# Fitting a minibinder to a DUF5334 family protein

The site on this DUF5334 family protein from Campylobacter concisus mixes hydrophobic side chains with positively charged ones. A binder has to cover the greasy surface without stripping water from nearby charges and leaving them unpaired. Every structure and binding outcome described here comes from computation rather than measurement.

Target sequence: MGKFVLFLMVAISCFAWGGYDLKTGECVEIGKGNLVRCGRDIEIYDCKDGKYKIVNVKSISKVGDSVEIEVYDYEKNKIRILEMESR

Starting minibinder, 69 residues: SPDKLYDVKDLYEQMSNVLSPEEKEIMKKKISKAANPNGTITEKSLEEVAEKVAKENPKMAYMFLFELQ

This is the structural model for those sequences.
């Protein structure tokens, strides 16, 4: 991974809040207009599917330097755990 | 409780533990506009500020709202 690629990845994280599905390891993003708080519906981007999905925030926990967000996925009809990057 | 009051100066001190200096200045400006003249702000007003911030920066809005509480 060259320094140019690293620079681009840092710039991307400044605009979107990135993370992954803890079970599958697949990329997710939380974009502009979403306030992550328990009980709220938020829009996430599933990178592998290339689709935006609406999920409901059920709980939020800080785990080390990460944030674990438990969400209900209305499309898949199941709970997912998203590990979102912290500082 | 949406009517719970927070001391704005206490919030600014707590923000230094969570936000960068640049992020803190952004939040201070928004909070000062939403605060009462006596230096307090309601939890409802803080959530409204966070919603406006989330329009541009969901991570900063989350850090402000969740990690200060």
């Amino acid at each position: 991974m060259g320094k140019f690629v690293l620079f681009l990845m840092v710039a991307i994280s400044c605009f979107a809040w990135g993370g992954y599905d803890l079970k599958t390891g697949e990329c997710v993003e939380i974009g502009k207009g979403n306030l992550v708080r328990c009980g709220r519906d938020i829009e996430i981007y599933d990178c592998k599917d290339g689709k935006y999905k609406i999920v409901n925030v059920k709980s939020i926990s800080k785990v080390g330097d990460s944030v674990e967000i438990e969400v209900y996925d209305y499309e898949k009809n199941k709970i997912r755990i998203l590990e979102m990057e912290s500082r | 409780s949406p009517d719970k009051l927070y001391d704005v100066k206490d919030l600014y001190e707590q923000m230094s533990n969570v936000l960068s200096p640049e992020e803190k200045e952004i939040m201070k400006k928004k909070i000062s506009k939403a605060a009462n003249p006596n230096g307090t702000i309601t939890e409802k007003s803080l959530e409204e500020v966070a919603e406006k911030v989330a329009k541009e920066n969901p991570k900063m809005a989350y850090m402000f709202l969740f990690e200060l509480q």

In the starting model, binder helix 3 lays A50 and A54 against target L35, while its glutamates pair with target R37 and R40. Helix 4 covers a patch including target W17, I60 and V67, and E23 on helix 2 pairs with target R87.

Each candidate is compared with the parent, the best design so far. Target residues are always labelled as such; all others belong to the binder.

## Helices 3 and 4 against the target's strands and loops

Under A50L and E56Q, predicted binding to the target is worse. In the parent, A50 rests on target L35 and E56 grazes target K32. The candidate cannot be placed reliably, so its contacts are unknown. Leucine may be too bulky for the alanine's space, though E56Q could also contribute. The starting design remains the parent.

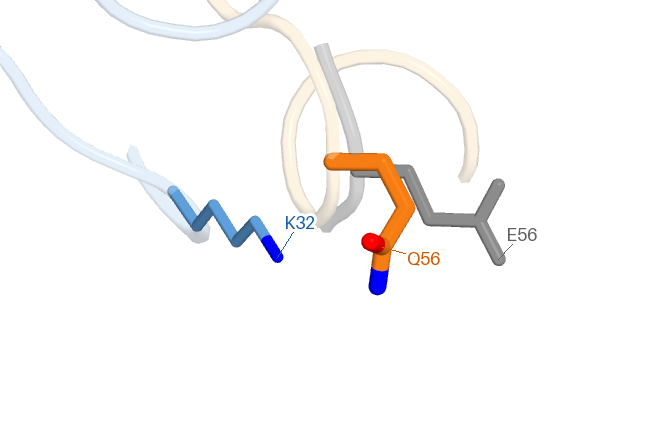
E56Q beside target K32, with the old side chain gray, the new one orange and target residues blue. Only one of the repeated predictions is pictured each time, with dashes for its possible hydrogen bonds; the text follows the consensus of the predictions, so the two can differ.

The binder with K30L, K55E and K59F is predicted to outbind the parent by a wide margin. On helix 4, K59 lies against target W17 and S86 and hydrogen-bonds to the serine's backbone. F59 gives up that bond, keeps both packing partners and adds target R87. A phenyl ring plausibly suits a spot between tryptophan and arginine better than a positive charge does. Position 30 makes no steady contact and position 55 only a glancing one, before or after, but no mutation is tested alone. All three carry forward.

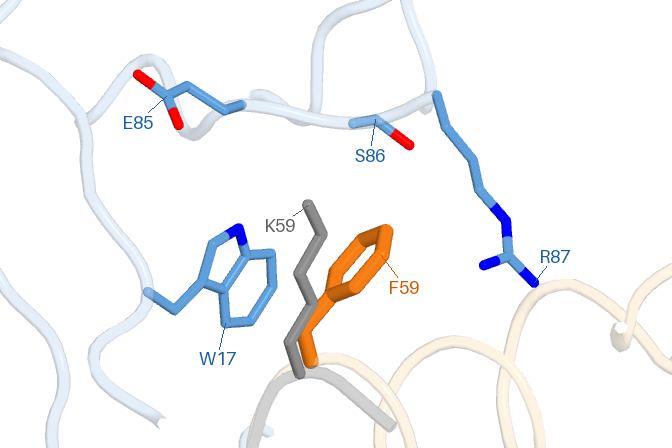
K59F among target W17, E85, S86 and R87.

Together, A61Y and F66M make the binder's predicted binding far worse. Both sit on helix 4, where A61 just reaches target L35 and F66 leans on target I60. No dependable pose emerges. Tyrosine might crowd the interface, while methionine replaces a rigid ring with a flexible chain. The parent stays.

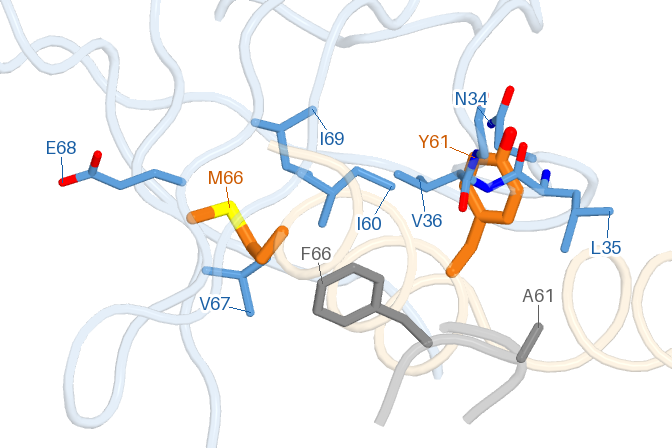
A61Y and F66M laid onto the parent's pose, near target L35, R37, I60 and V67.

In silico, S45M, E47D and E67A should raise affinity for the target. On helix 3, the shorter D47 keeps the salt bridge to target R37 but no longer packs against it, and position 45 stays out of contact. On helix 4, A67 abandons the glutamate's packing and salt bridge with target K62, which now meets M63 and F66. Meanwhile, E51 shifts its packing from target R40 to L35, L65 leaves target L35, and F66 leaves target I60. These exchanges do not clearly explain the gain. This candidate becomes the parent.

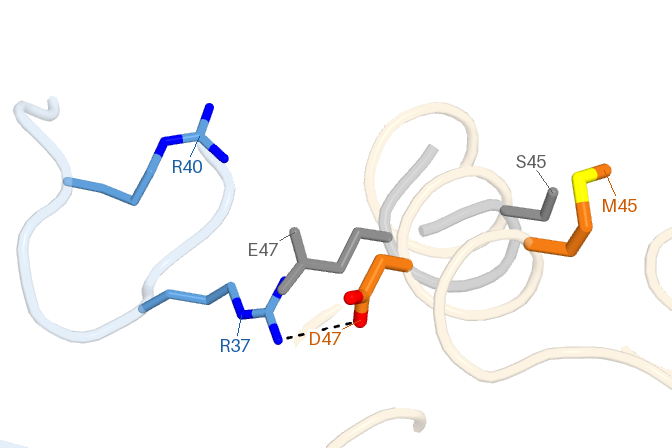
E47D and S45M, with target R37 and R40.

## Around the target's C-terminus

The L19F and M63K variant probably binds worse, according to the prediction. Loop residue 19 loses its light touch on target R87, and position 63 stops packing against target K62 and R87. Those positive neighbours may repel the new lysine. Although L65 regains target L35, the V18 backbone hydrogen bond and E23 salt bridge to target R87 both vanish. Neither mutation is kept.

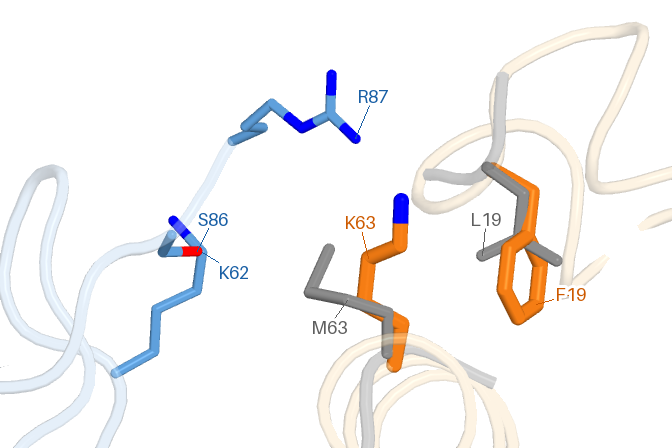
M63K and L19F, with target K62, S86 and R87.

For S20D and E23D, the computed binding verdict is strongly unfavorable. Loop position 20 still brushes target R87, but D23 loses the salt bridge to it, and V18 and M63 lose hold of that arginine too. Aspartate has glutamate's charge but is one methylene shorter, so reach may matter more here than at position 47. The parent is unchanged.

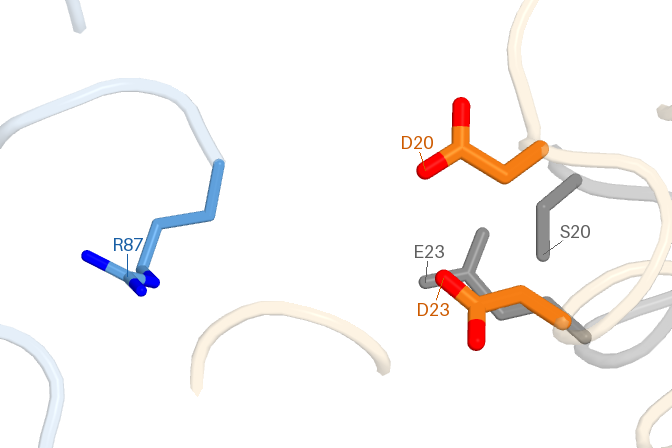
E23D and S20D beside target R87.

Under K4R, E55K and F59Q, modelled binding is far worse. Q59 still touches target W17 and R87 and adds a hydrogen bond to the backbone of target E85, but leaves target S86. Restoring K55 loses the backbone hydrogen bond that E55 makes with target G33 in this parent. Position 4 has no steady contact either way. A polar amide may be a poor substitute for the ring, though the change at 55 could share the blame. All three are discarded.

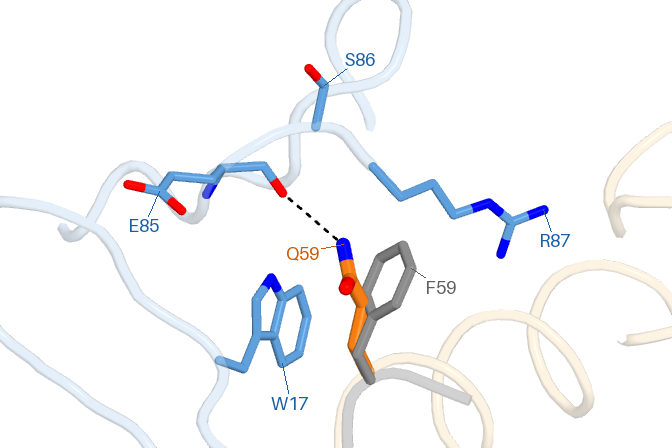
F59Q among target W17, E85, S86 and R87.

The binder with K52Q and M63L is expected to outbind the parent. Position 52, on helix 3, has no lasting target contact before or after. Whereas M63 packs against target K62 and R87, L63 only skims target S86 and R87. Packing also disappears between E51 and target L35, and between F59 and target R87. The contacts do not explain this improvement. Both mutations enter the parent.

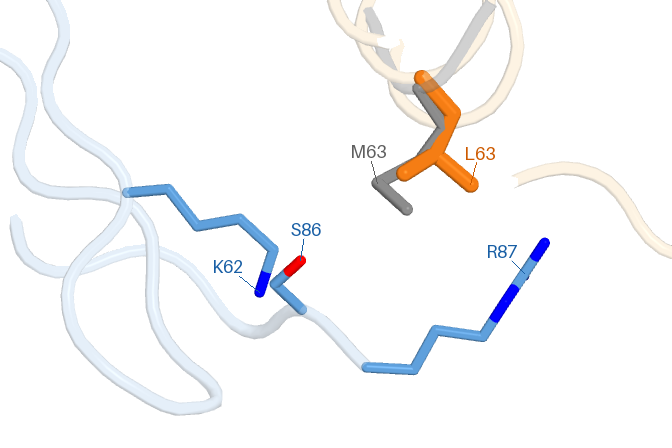
M63L near target K62, S86 and R87.

## The turn into helix 4 and its neighbours

Combined, E23D, P58I and L63Y make predicted binding much weaker, and the binder's placement becomes uncertain. In the parent, P58 opens helix 4 against target W17, I30 and G31, E23 pairs with target R87, and L63 lies at the interface's edge. Losing proline's rigid ring, shortening the acid and adding bulk at 63 are all possible causes. None carries forward.

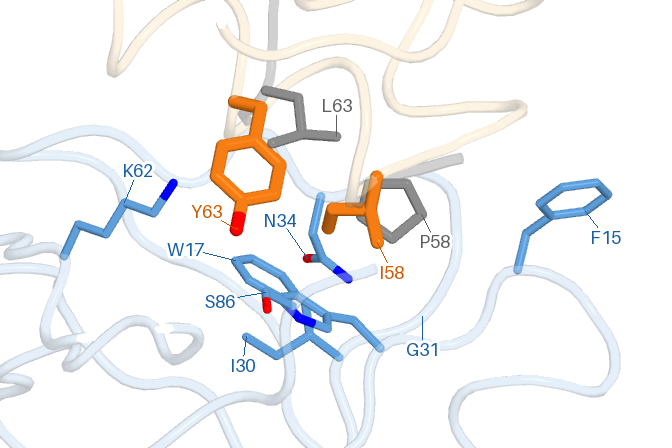
P58I and L63Y, with target W17, I30, G31, K62 and S86.

In silico, A54L and F59M should sharply lower affinity. A54 touches target L35 and forms a backbone-to-backbone hydrogen bond with target G33, while F59 covers target W17 and S86. The candidate has no trustworthy pose. Backbones this close may leave little room for leucine, and methionine lacks phenylalanine's flat face. The parent stands.

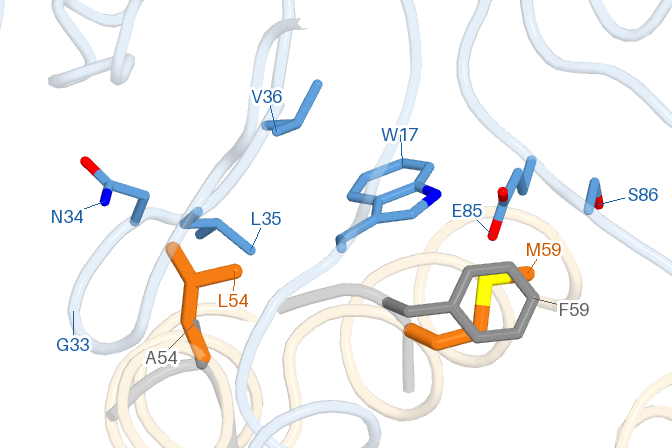
A54L and F59M laid onto the parent's pose, near target W17, G33, L35 and S86.

The E43D and E56P variant is predicted to bind far worse, with no well-defined complex. In this parent, E43 has no steady target partner, but E56 forms a salt bridge with target K32. Proline removes both the charge and the backbone NH, and may distort the end of helix 3. Both mutations are dropped.

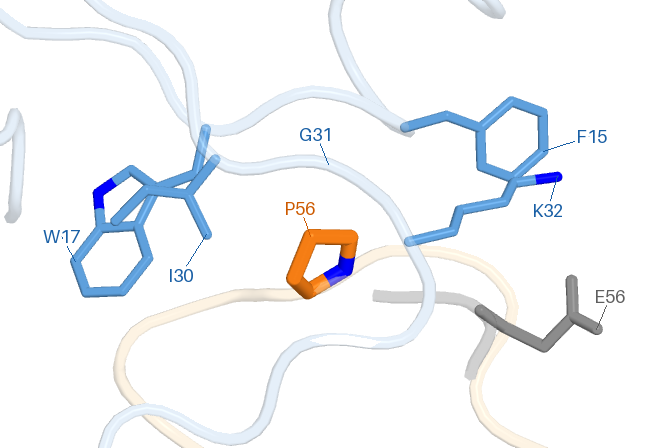
E56P laid onto the parent's pose, near target F15, W17, G31 and K32.

For N57A and F59E, the predicted verdict on binding is very unfavorable. Loop residue N57 has no stable target contact here, although asparagine just before a helix often caps it. F59E puts a carboxylate where a ring meets target W17 and S86, which could be costly to bury. Without a reliable pose, both explanations remain guesses. The parent is retained.

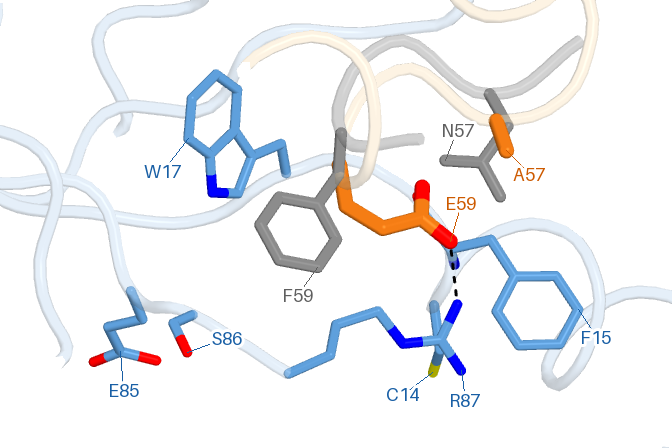
F59E and N57A, with target C14, W17, E85, S86 and R87.

Under E23F, A50T and F59Y, computed binding is far worse. Y59 keeps target W17 and S86, adds packing with target R87, and hydrogen-bonds to that serine and the arginine's backbone. T50 still meets target L35, and L65 gains target R37. F23, however, loses the salt bridge to target R87. That loss, or a polar threonine against leucine, may outweigh the additions: new hydrogen bonds do not guarantee a gain. The candidate is set aside.

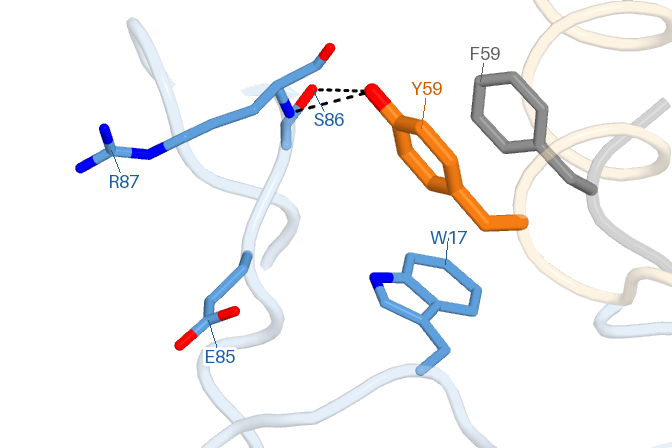
F59Y among target W17, E85, S86 and R87.

The binder with V18I, A50I and F59I is predicted to fall far short of the parent, and cannot be positioned with confidence. V18, on helix 1, bonds to target R87 through its backbone, which isoleucine could in principle preserve. Likelier problems are extra bulk at 50 against target L35 and the missing ring at 59 beside target W17. The parent stays.

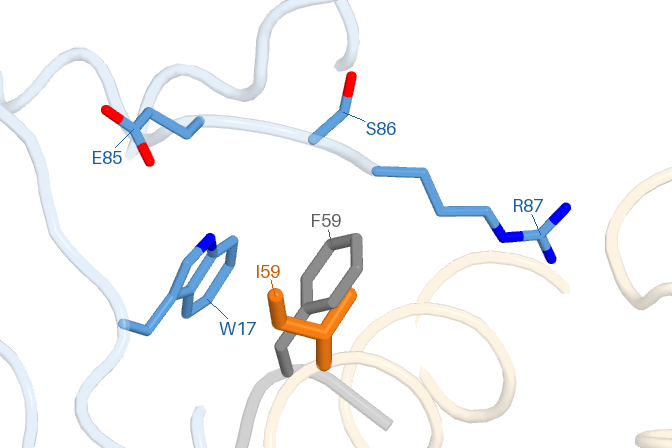
F59I with target W17, E85, S86 and R87.

## Along helices 2, 3 and 4

Together, K33M and Y62W make the binder's predicted binding better. On helix 4, W62 retains tyrosine's contacts with target W17, I60 and V67, and its larger ring also reaches target K62. On helix 2, where K33 has no steady partner, M33 meets target F4 and V5. Nearby, I26 gains target I12, and K29 gains target F4 and L8. The interface now includes the target's hydrophobic N-terminal helix. Either patch could supply the gain, and both mutations carry forward.

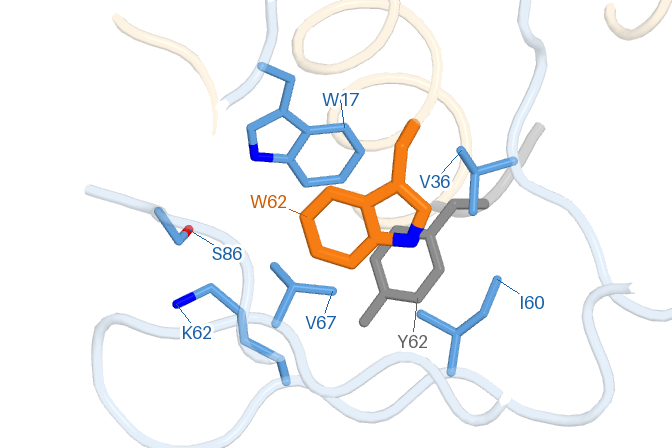
Y62W among target W17, I60, K62 and V67.

In silico, I26S and N57M should greatly lower affinity. In this parent, I26 rests on target I12, while N57 hydrogen-bonds to that residue's backbone and touches target C14. Serine offers little hydrophobic surface, and methionine cannot reproduce an amide's hydrogen bonding. Both could loosen this patch, but no credible pose shows how. Neither is kept.

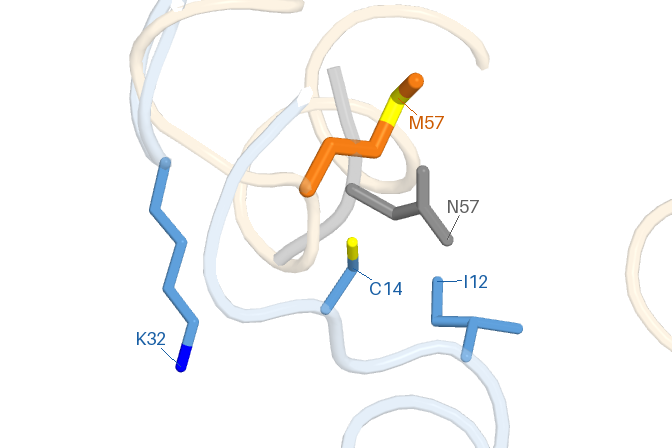
N57M laid onto the parent's pose, near target I12, C14 and K32.

The E51R and F59I variant is expected to bind far worse, and its placement is unresolved. E51 lies against target L35 and pairs with target R40, so arginine would plausibly turn attraction into repulsion. Isoleucine again removes the ring that covers target W17, S86 and R87. The parent is unchanged.

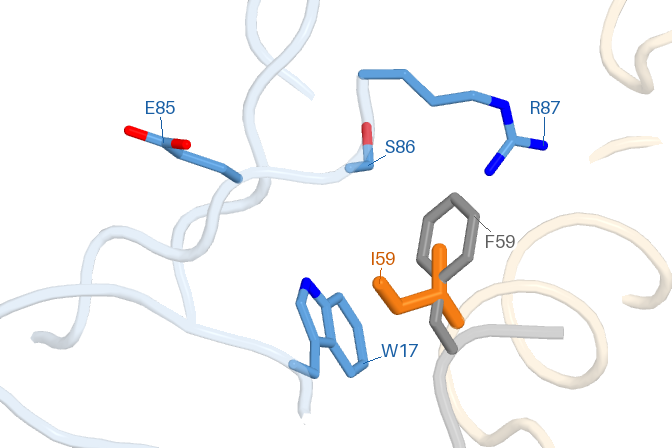
F59I beside target W17, E85, S86 and R87.

For S20F, E51K and F59D, the modelled binding verdict is strongly unfavorable. S20 only grazes target R87, so suspicion falls mainly on the charge reversal facing target R40 and the short acid replacing the ring against target W17. No reliable pose is available to check this. The mutations are discarded.

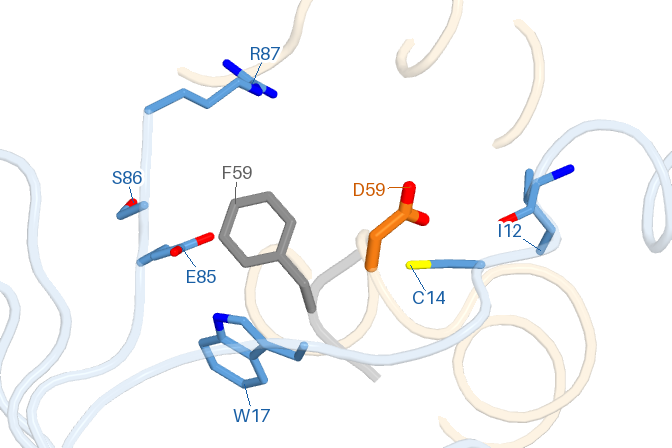
F59D laid onto the parent's pose, near target W17, E85, S86 and R87.

## The whole interface

The best design overall is the candidate that adds K33M and Y62W to K30L, S45M, E47D, K52Q, K55E, K59F, M63L and E67A. It is predicted to bind far better than the start, with a confidently modelled interface.

Final sequence: SPDKLYDVKDLYEQMSNVLSPEEKEIMKKLISMAANPNGTITEKMLDEVAEQVAEENPFMAWLFLFALQ

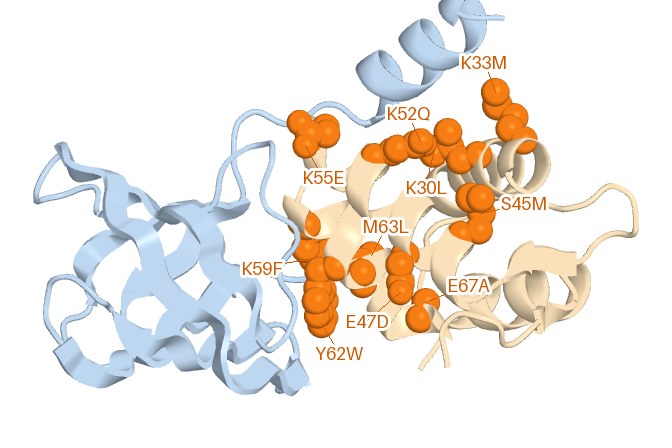
The final complex, with the target pale blue, the binder pale orange and side chains that differ from the start as orange spheres.

Because mutations always arrive in groups, preferences at single positions are inferences. The predictions favor a cluster of rings around target W17: P58, F59 and W62. They also favor small side chains at 50 and 54 against target L35, where the binder's backbone approaches target G33. Nonpolar I26, L30 and M33 cover the target's N-terminal helix, while E56 and N57 supply hydrogen bonds at its end. Acids meet the target's arginines, with E23 reaching target R87, E51 pairing with target R40, and the shorter D47 sufficing for target R37.

The predictions argue against enlarging the two alanines, shortening or removing the acid at 23, reversing the charge at 51, or placing proline at 56 or lysine at 63. Every candidate that replaces F59 also fares much worse, even with tyrosine. What they favor overall is close nonpolar packing, bordered by acids long enough to reach the target's positive charges.